The target is a CheY-like response regulator receiver domain protein from an unclassified Polaromonas.

Target sequence: MSTPTMLVVEDNTDHLELTLTTLQQNGVPHDIVIARDGREALDYLFCEGVYKDRNANSQPELVLLDLGLPKLSGLEVMRRMREDPRTFFVPVVMLTLVSEQSEAVRAFKGGLNSYVSKPLDYRDFEEKLQQVREYWRTSNFAPLTII

Starting minibinder: ETEEELILELENLNLEELEEKFKELAKELRKLYEEFADEGEEKFKKKPGDDNFGVLPPPPEIHVVRRKLKVVFRRIQKFKEEEQ

This is the structural model for those sequences.
């Protein structure tokens, strides 16, 4: 069994560094793949471009997806994921700014699994991101018996 | 249904039956996403502009169906690899 992979899609260097620092606290055993825009995220997910030799059966266990990406928006990335059986079931947590609430509502209708609002206070952002990590950690490692 | 019980069930299905199972589970997951989206939209309307929104966790049923879809998808891909 390979180490679980988390795909982090974020173009802002400062936000990315904060996200990585938060996710890697307490020795979380995940491989983290970074995409800096929506095109790069789709290339990874669909095994295109520089990722053309990737195994499509090795999907990330979670995608952290910034809404405001260059080139392709986070909404478009999620739409493409939900249209294709290779990515249809991959959970997506959207990272949003408060000013992007109408886009967040559309993301929910498109199959969003959860969201984290990006506040101006980075400590609050870290706390919310830790809650996302913990929730998905416990849900992905739940007992084999599923109701 | 446990994951092990699902795997045993799937061992006897051909590719066409597996694809039908995937469509059934995909339809169920889409329905669950729509129900969850209605809840999420309601929360956004009640707290517009509140940058202290917490995480809105999905209901556990979404995880159950998602895991089933993953198992079925892997089995389908194994069939396609064996055809090559």
């Amino acid at each position: 069994m390979s180490t679980p992979t988390m795909l982090v899609v974020e173009d802002n260097t400062d936000h990315l560094e904060l996200t990585l620092t938060t996710l890697q606290q307490n020795g979380v055993p995940h491989d983290i793949v970074i995409a800096r825009d929506g095109r790069e995220a789709l290339d990874y997910l669909f095994c295109e471009g520089v990722y053309k030799d990737r195994n499509a059966n090795s999907q990330p266990e979670l995608v952290l997806l910034d809404l405001g990406l260059p080139k392709l928006s986070g909404l478009e990335v999620m739409r493409r994921m939900r249209e294709d059986p290779r990515t249809f079931f991959v959970p997506v947590v959207m990272l949003t700014l408060v000013s992007e609430q109408s886009e967040a509502v559309r993301a929910f209708k498109g199959g969003l699994n959860s969201y984290v609002s990006k506040p101006l206070d980075y400590r609050d952002f870290e706390e919310k991101l830790q809650q996302v990590r913990e929730y998905w950690r416990t849900s992905n490692f739940a007992p084999l018996t599923i109701i | 249904e446990t994951e092990e019980e699902l795997i045993l069930e799937l061992e006897n299905l051909n590719l066409e039956e597996l694809e039908e199972k995937f469509k059934e589970l995909a339809k169920e997951l889409r329905k669950l996403y729509e129900e969850f989206a209605d809840e999420g939209e309601e929360k956004f309307k009640k707290k517009p502009g509140d940058d202290n929104f917490g995480v809105l966790p999905p209901p556990p049923e979404i995880h159950v169906v998602r895991r089933k879809l993953k198992v079925v998808f892997r089995r389908i891909q194994k069939f396609k690899e064996e055809e090559q």

Every structure and binding effect I describe is a computed prediction, and none has been measured.

## Positions 33 and 55

We begin with tryptophan in place of the binder's Tyr33 and proline in place of Val55. I'd call this a predicted winner for binding, and it becomes the incumbent, the design to beat. Tyr33 rests against the target's Gly111, while the larger tryptophan also reaches Arg82 and Phe88. In the binder's loop, Pro55 settles against the target's Tyr115, which valine only brushes. Either closer fit could be responsible.

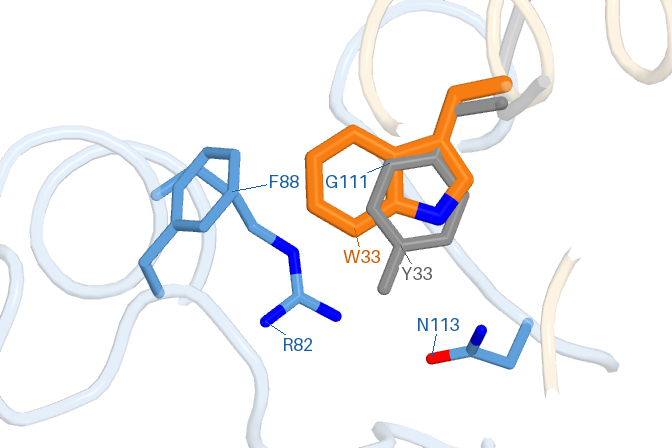
Tryptophan in place of Tyr33, with the old side chain gray, the new one orange, and the target's Arg82, Phe88, Gly111 and Asn113 blue. Throughout, dashed lines are the polar contacts of just the one model drawn; a bond that most other predictions lack is treated as absent in the text.

## Positions 70 and 77

With methionine in place of Lys70 and leucine in place of Gln77, predicted binding weakens, so the incumbent stays. Both helix positions keep their packing, against the target's Phe89 and Asn57 respectively. But uncharged methionine cannot replace lysine's salt bridge to the target's Glu61, and I suspect that loss matters.

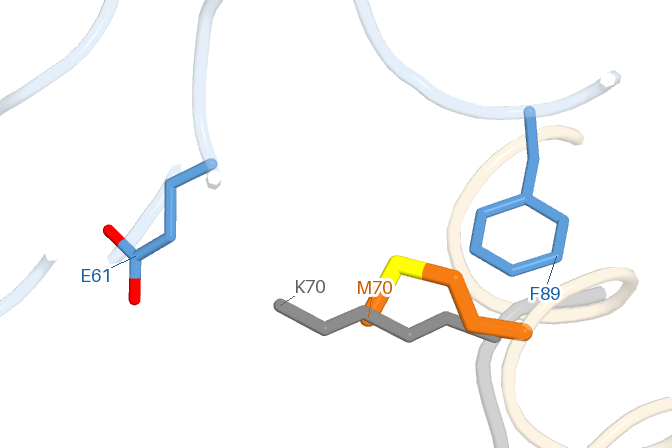
Methionine in place of Lys70, beside the target's Glu61 and Phe89.

## Positions 54 and 73

Glutamate in place of Gly54, with tryptophan in place of Phe73, is predicted to lower affinity sharply, and both are dropped. No reliable bound structure emerges. In the incumbent, Gly54 grazes the target's Tyr115, and Phe73 lies against its Pro85, Arg86 and Phe89. Tryptophan may be too bulky there, or glutamate may disturb the loop.

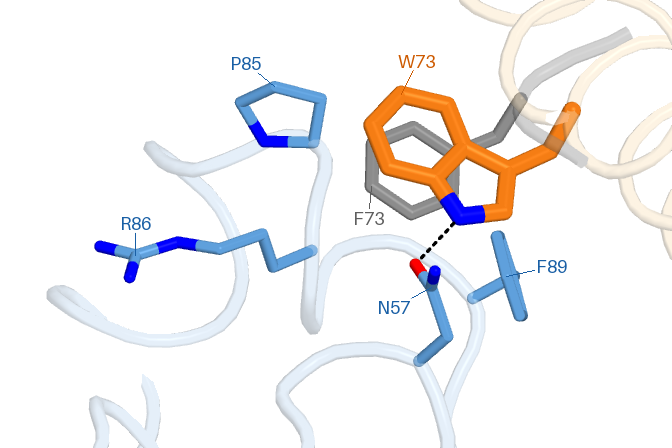
Tryptophan in place of Phe73, near the target's Pro85, Arg86 and Phe89.

## Positions 36 and 60

For tyrosine in place of Phe36 and glycine in place of Pro60, the predicted binding outlook is neutral. Tyrosine keeps an aromatic ring against the target's Phe108, and neither residue at binder position 60 makes a lasting contact. We keep the incumbent, as we do after any tie.

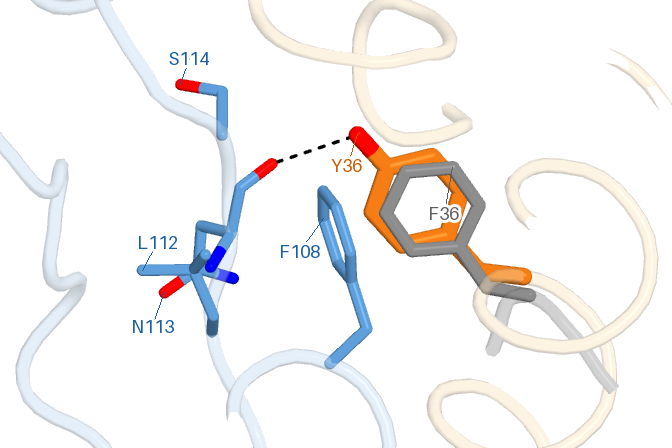
Tyrosine in place of Phe36, near the target's Phe108 and Asn113.

## Positions 54 and 56

Carrying valine in place of Gly54 and phenylalanine in place of Leu56, the binder is expected to hold the target about as well as the incumbent does. Valine loses a glancing contact with the target's Tyr115, and phenylalanine, like leucine, only skims its Ser114. Apparently this loop can do without its glycine.

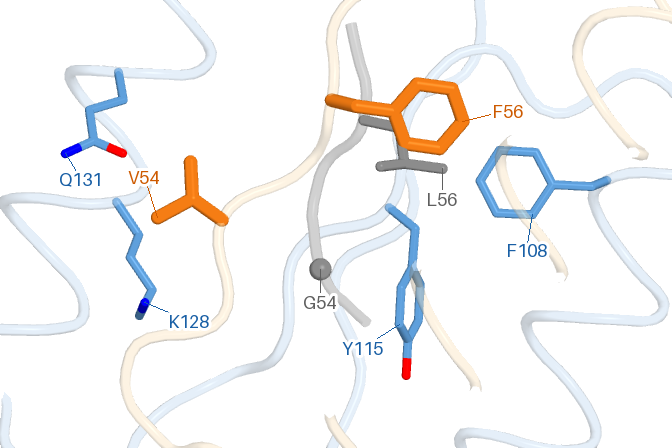
Valine in place of Gly54 and phenylalanine in place of Leu56, near the target's Phe108, Tyr115 and Lys128.

## Positions 33 and 37

Against the incumbent, glutamate in place of Trp33 and glutamine in place of Ala37 are predicted to make a poorer binder, and neither is kept. Gln37 preserves alanine's packing on the target's Phe108 and Lys109 and adds a hydrogen bond to the Phe108 backbone. Glu33, however, gives up the target's Arg82, Phe88 and Gly111. Losing that broad aromatic surface is the likelier cost.

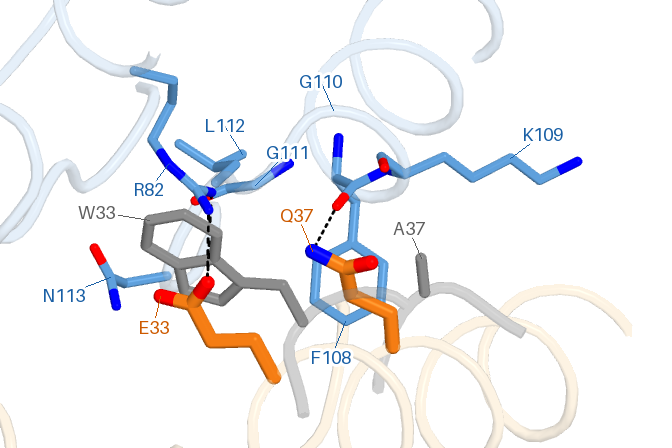
Glutamate in place of Trp33 and glutamine in place of Ala37, near the target's Arg82, Phe108, Lys109 and Gly111.

## Positions 67 and 71

I'd call lysine in place of Arg67, with alanine in place of Val71, neutral for predicted binding. Like arginine, lysine donates hydrogen bonds to the target's backbone at Ser139 and Ala142 and leans on its Leu144, so either long, positive side chain seems to serve. Binder position 71 makes no consistent contact either way.

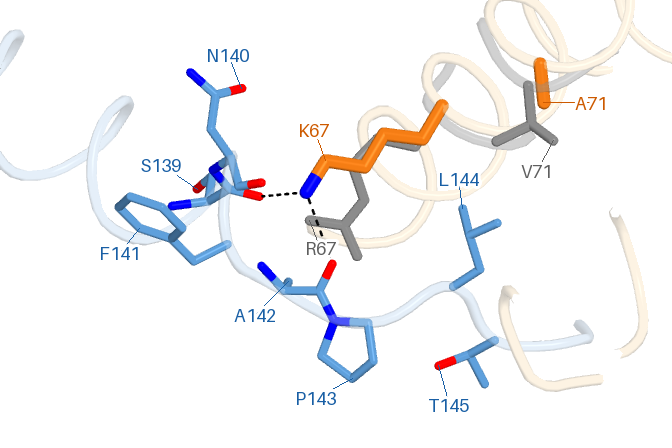
Lysine in place of Arg67 and alanine in place of Val71, beside the target's Ser139 through Thr145.

## Positions 3 and 41

With lysine in place of Glu3 and asparagine in place of Glu41, predicted binding holds steady. Binder position 3, in the first helix, touches the target's Leu144 with either charge. The shorter Asn41 loosens the contact with the target's Val105, at no evident net cost.

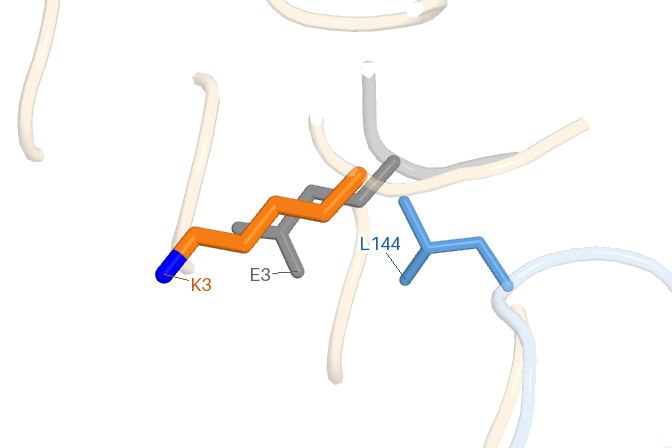
Lysine in place of Glu3, beside the target's Leu144.

## Positions 57 and 63

Phenylalanine in place of Pro57, with asparagine in place of His63, is predicted to enhance affinity, giving a new incumbent. In the loop, proline contacts the target's Tyr135, whereas phenylalanine spreads across Gln131 and Val132 as well. Asn63, on the following helix, retains histidine's hydrogen bond to Tyr135 and packing against Trp136, but lets go of Ser139. The ring's wider coverage is an appealing explanation, though the changes arrive together.

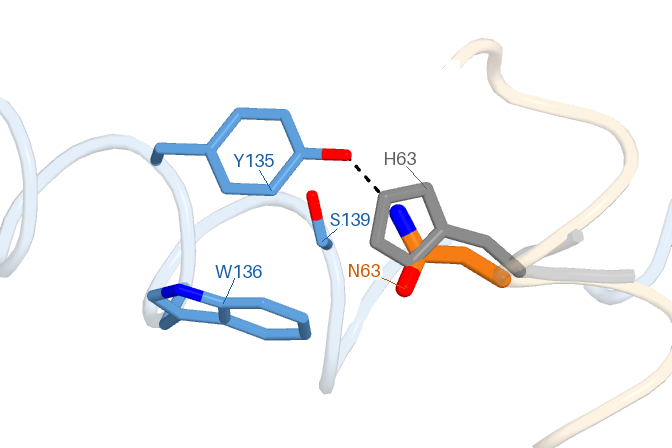
Asparagine in place of His63, near the target's Tyr135, Trp136 and Ser139.

## Positions 56 and 66

For proline in place of Leu56 and tyrosine in place of Arg66, the predicted outlook is strongly negative, and both are discarded. This design has no dependable docked arrangement. In the incumbent, Leu56 meets the target's Phe108 and forms backbone hydrogen bonds with its strand at Ser114 and Tyr115. Arg66 lies along the target's Phe89 and Pro91 and hydrogen-bonds to Asn140. Proline lacks a backbone NH and tyrosine lacks arginine's flexibility, so either could be at fault.

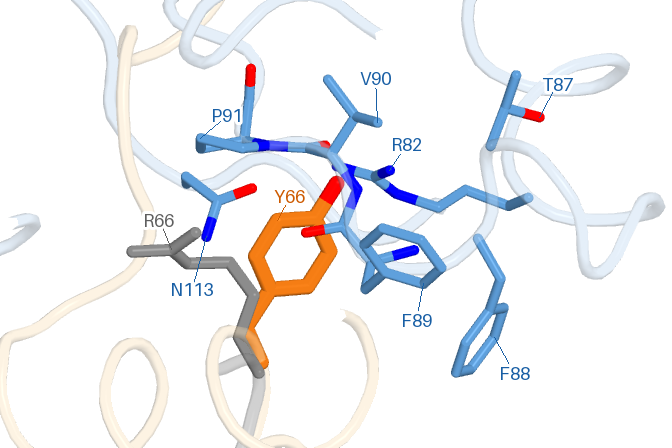
Tyrosine in place of Arg66, laid onto the earlier design's pose, near the target's Phe89 and Pro91.

## Positions 54 and 56 again

Carrying aspartate in place of Gly54 and proline in place of Leu56, the binder matches the incumbent in predicted strength, so neither is adopted. Proline gives up leucine's contacts, while aspartate gains a salt bridge to the target's Lys128 and a hydrogen bond to its Ser117 backbone. This points toward Tyr66 as the previous design's problem, although aspartate may be compensating for proline here.

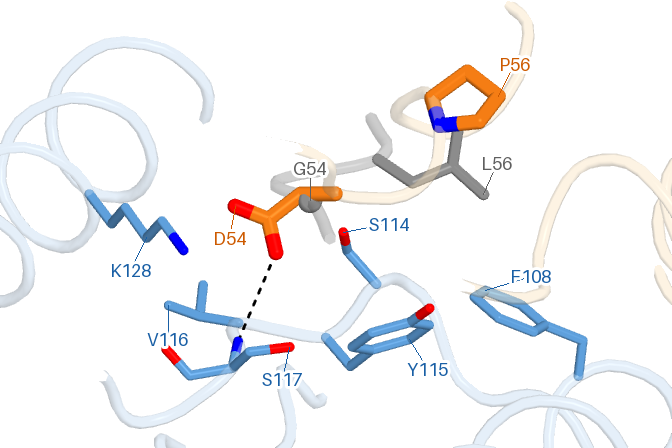
Aspartate in place of Gly54 and proline in place of Leu56, near the target's Tyr115, Ser117 and Lys128.

## Positions 53 and 66

Tyrosine in place of Phe53 and tryptophan in place of Arg66 are predicted to leave a much poorer binder, so the incumbent stands. The binder shifts on the target. Tyr53 abandons the target's Tyr115, Ser117 and Lys128 for Ser99 and Gln101, and Trp66 loses the hydrogen bond to Asn140. Both designs with a ring at binder position 66 fare badly, which is suggestive, but each carries another change.

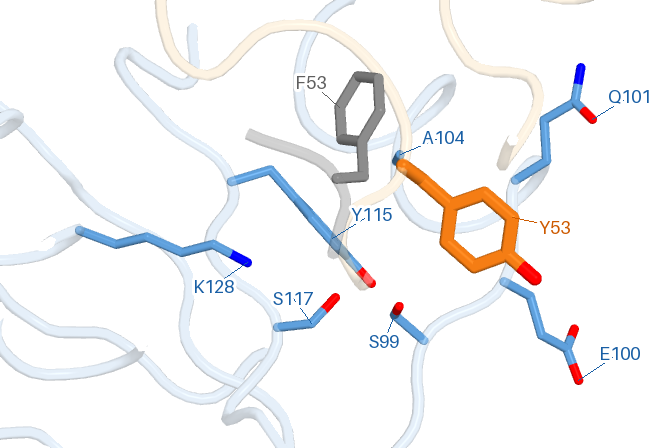
Tyrosine in place of Phe53, near the target's Ser99, Gln101, Tyr115 and Ser117.

## Positions 36 and 49

I'd expect tyrosine in place of Phe36, with asparagine in place of Gly49, to be neutral for binding. This time tyrosine trades packing on the target's Phe108 for a hydrogen bond to its Asn113 backbone, perhaps an even exchange. In the loop, Asn49 stays on the fringe of the target's Val98 and Gln101, as glycine does.

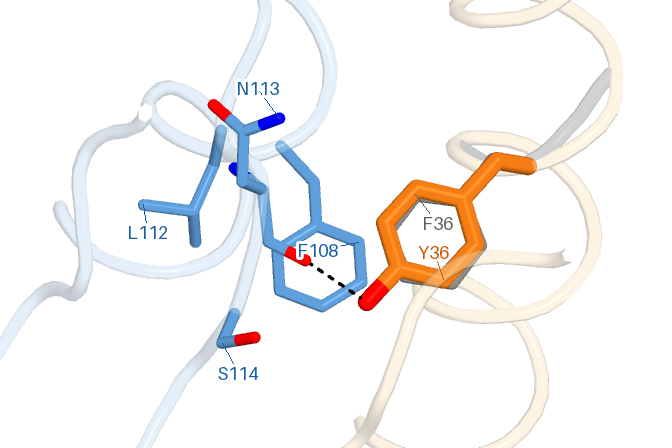
Tyrosine in place of Phe36, among the target's Phe108, Leu112, Asn113 and Ser114.

## Positions 29 and 56

With asparagine in place of Leu29 and tyrosine in place of Leu56, predicted binding weakens greatly, and we keep neither. Short, polar Asn29 scarcely reaches the target's Phe88, which leucine packs against, and the binder's Phe22 and Arg30 lose nearby contacts. Tyr56 still meets the target's Phe108 but loses the backbone pairing with Tyr115. Either disruption could contribute.

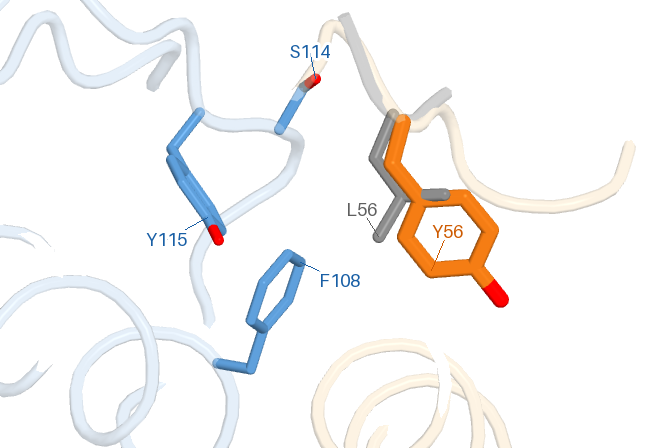
Tyrosine in place of Leu56, near the target's Phe108, Ser114 and Tyr115.

## Positions 60 and 69

Methionine in place of Pro60, with valine in place of Leu69, is predicted to preserve affinity, leaving the incumbent as it is. Binder position 60 swaps a contact with the target's Ile147 for one with Ser139. Valine still reaches the target's Phe88 and Phe89, so a smaller hydrophobic side chain seems sufficient.

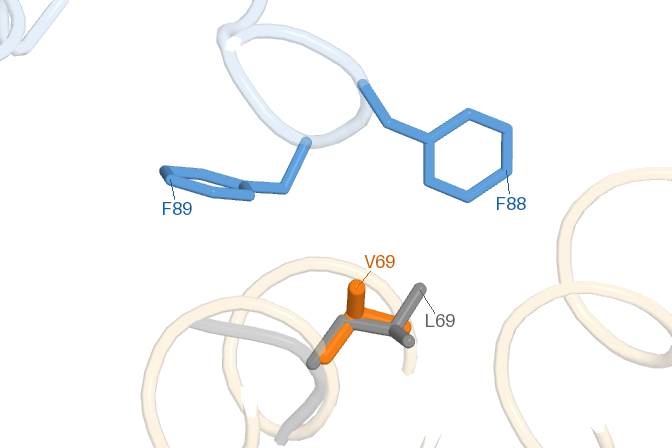
Valine in place of Leu69, beside the target's Phe88 and Phe89.

## Positions 41 and 70

For isoleucine in place of Glu41 and arginine in place of Lys70, the predicted outlook is positive, and this design becomes the incumbent. Isoleucine gives up a salt bridge with the target's Lys109 but packs against Val105, Phe108 and Lys109, a patch rich in nonpolar carbon. Arginine preserves lysine's salt bridge to the target's Glu61 and its contact with Phe89. I lean toward the new packing as the reason, though neither change is tested alone.

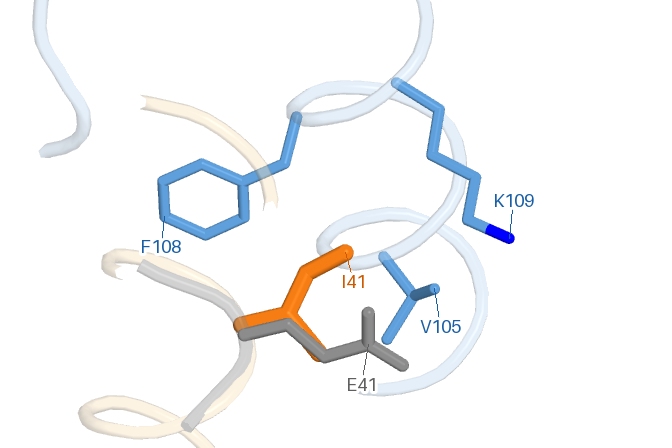
Isoleucine in place of Glu41, near the target's Val105, Phe108 and Lys109.

## Positions 45 and 49

Carrying glutamate in place of Lys45 and lysine in place of Gly49, the binder is modelled as level with the incumbent, which stays. Lys45 only brushes the target's Val105, whereas glutamate hydrogen-bonds to its Gln101. Lys49 finds no regular partner. Contacts slip elsewhere, including the binder's Phe44 against the target's Phe108, perhaps offsetting the new bond.

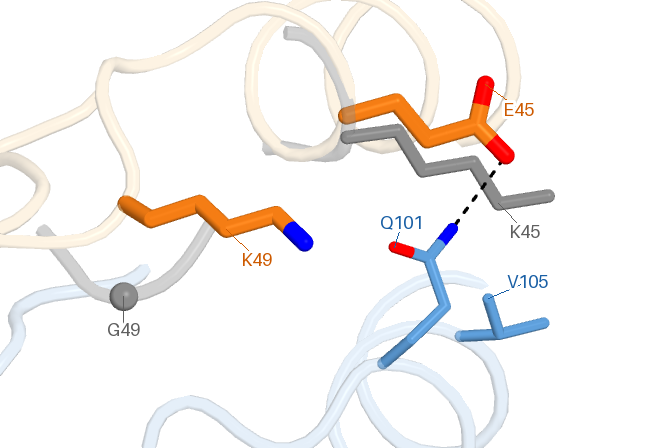
Glutamate in place of Lys45 and lysine in place of Gly49, near the target's Gln101 and Val105.

## Positions 40 and 54

Methionine in place of Gly40 and aspartate in place of Gly54 are predicted to leave binding essentially unchanged, and are not retained. Both glycines make only faint contact. Methionine now presses on the target's Phe108, and aspartate again bonds to its Ser117 and Lys128. Yet the binder's Ile41 loses Phe108, so the added contacts may partly displace existing ones.

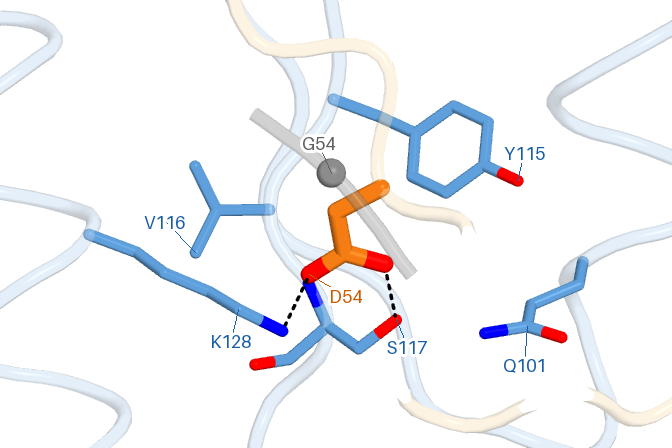
Aspartate in place of Gly54, near the target's Tyr115, Val116, Ser117 and Lys128.

## Positions 29 and 77

I'd call glutamine in place of Leu29, with methionine in place of Gln77, a predicted tie, so the incumbent remains. Glutamine keeps the contact with the target's Phe88 that asparagine largely loses, suggesting that reach matters more than polarity here. Methionine sits against the target's Asn57, just as Gln77 does.

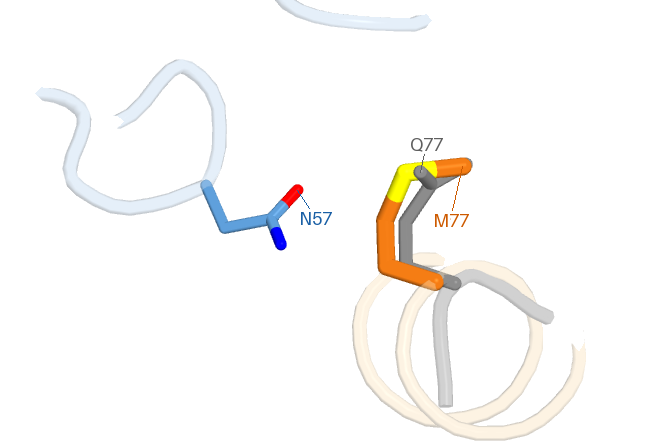
Methionine in place of Gln77, beside the target's Asn57.

## What the predictions favor

The best design overall carries Trp33, Ile41, Pro55, Phe57, Asn63 and Arg70. It is predicted to bind far better than the start, with a confidently modelled interface.

Final sequence: ETEEELILELENLNLEELEEKFKELAKELRKLWEEFADEGIEKFKKKPGDDNFGPLFPPPEINVVRRKLRVVFRRIQKFKEEEQ

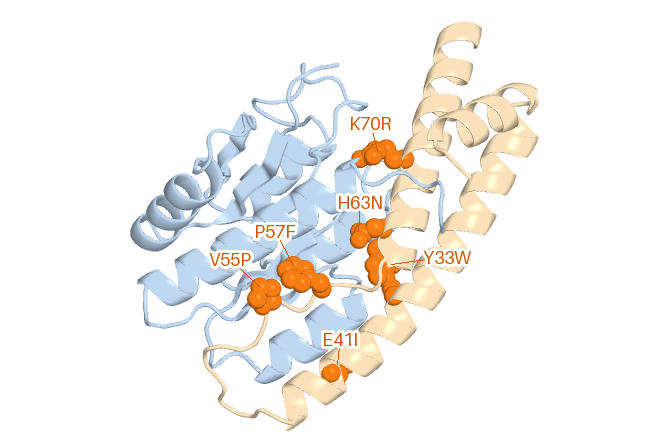
The final complex, with the target pale blue, the binder pale orange, and side chains that differ from the start as orange spheres.

Remember that the changes come in pairs, so individual credit is an inference. On the binder's second helix, the predictions favor a large aromatic at 33 against the target's Arg82, Phe88 and Gly111, enough length at 29 to reach Phe88, and hydrophobic side chains at 41 and 44 around Phe108. In the binder's loop, they favor Phe53 and Leu56 with their backbones paired to the target's strand, proline at 55, and a ring at 57 over the target's Gln131, Val132 and Tyr135.

On the third helix, they favor a hydrogen-bonding residue at 63 for the target's Tyr135, arginine at 66 for Asn140, and arginine or lysine at 67 for the nearby backbone and at 70 for Glu61. Hydrophobic residues at 69 and 73 cover the target's Phe89.

The predictions argue against glutamate at binder position 33, losing the positive charge at 70, and rings at 66. They also counsel caution with asparagine at 29, tyrosine at 53 or 56, glutamate at 54 and tryptophan at 73, each of which appears only in a design predicted to bind far worse.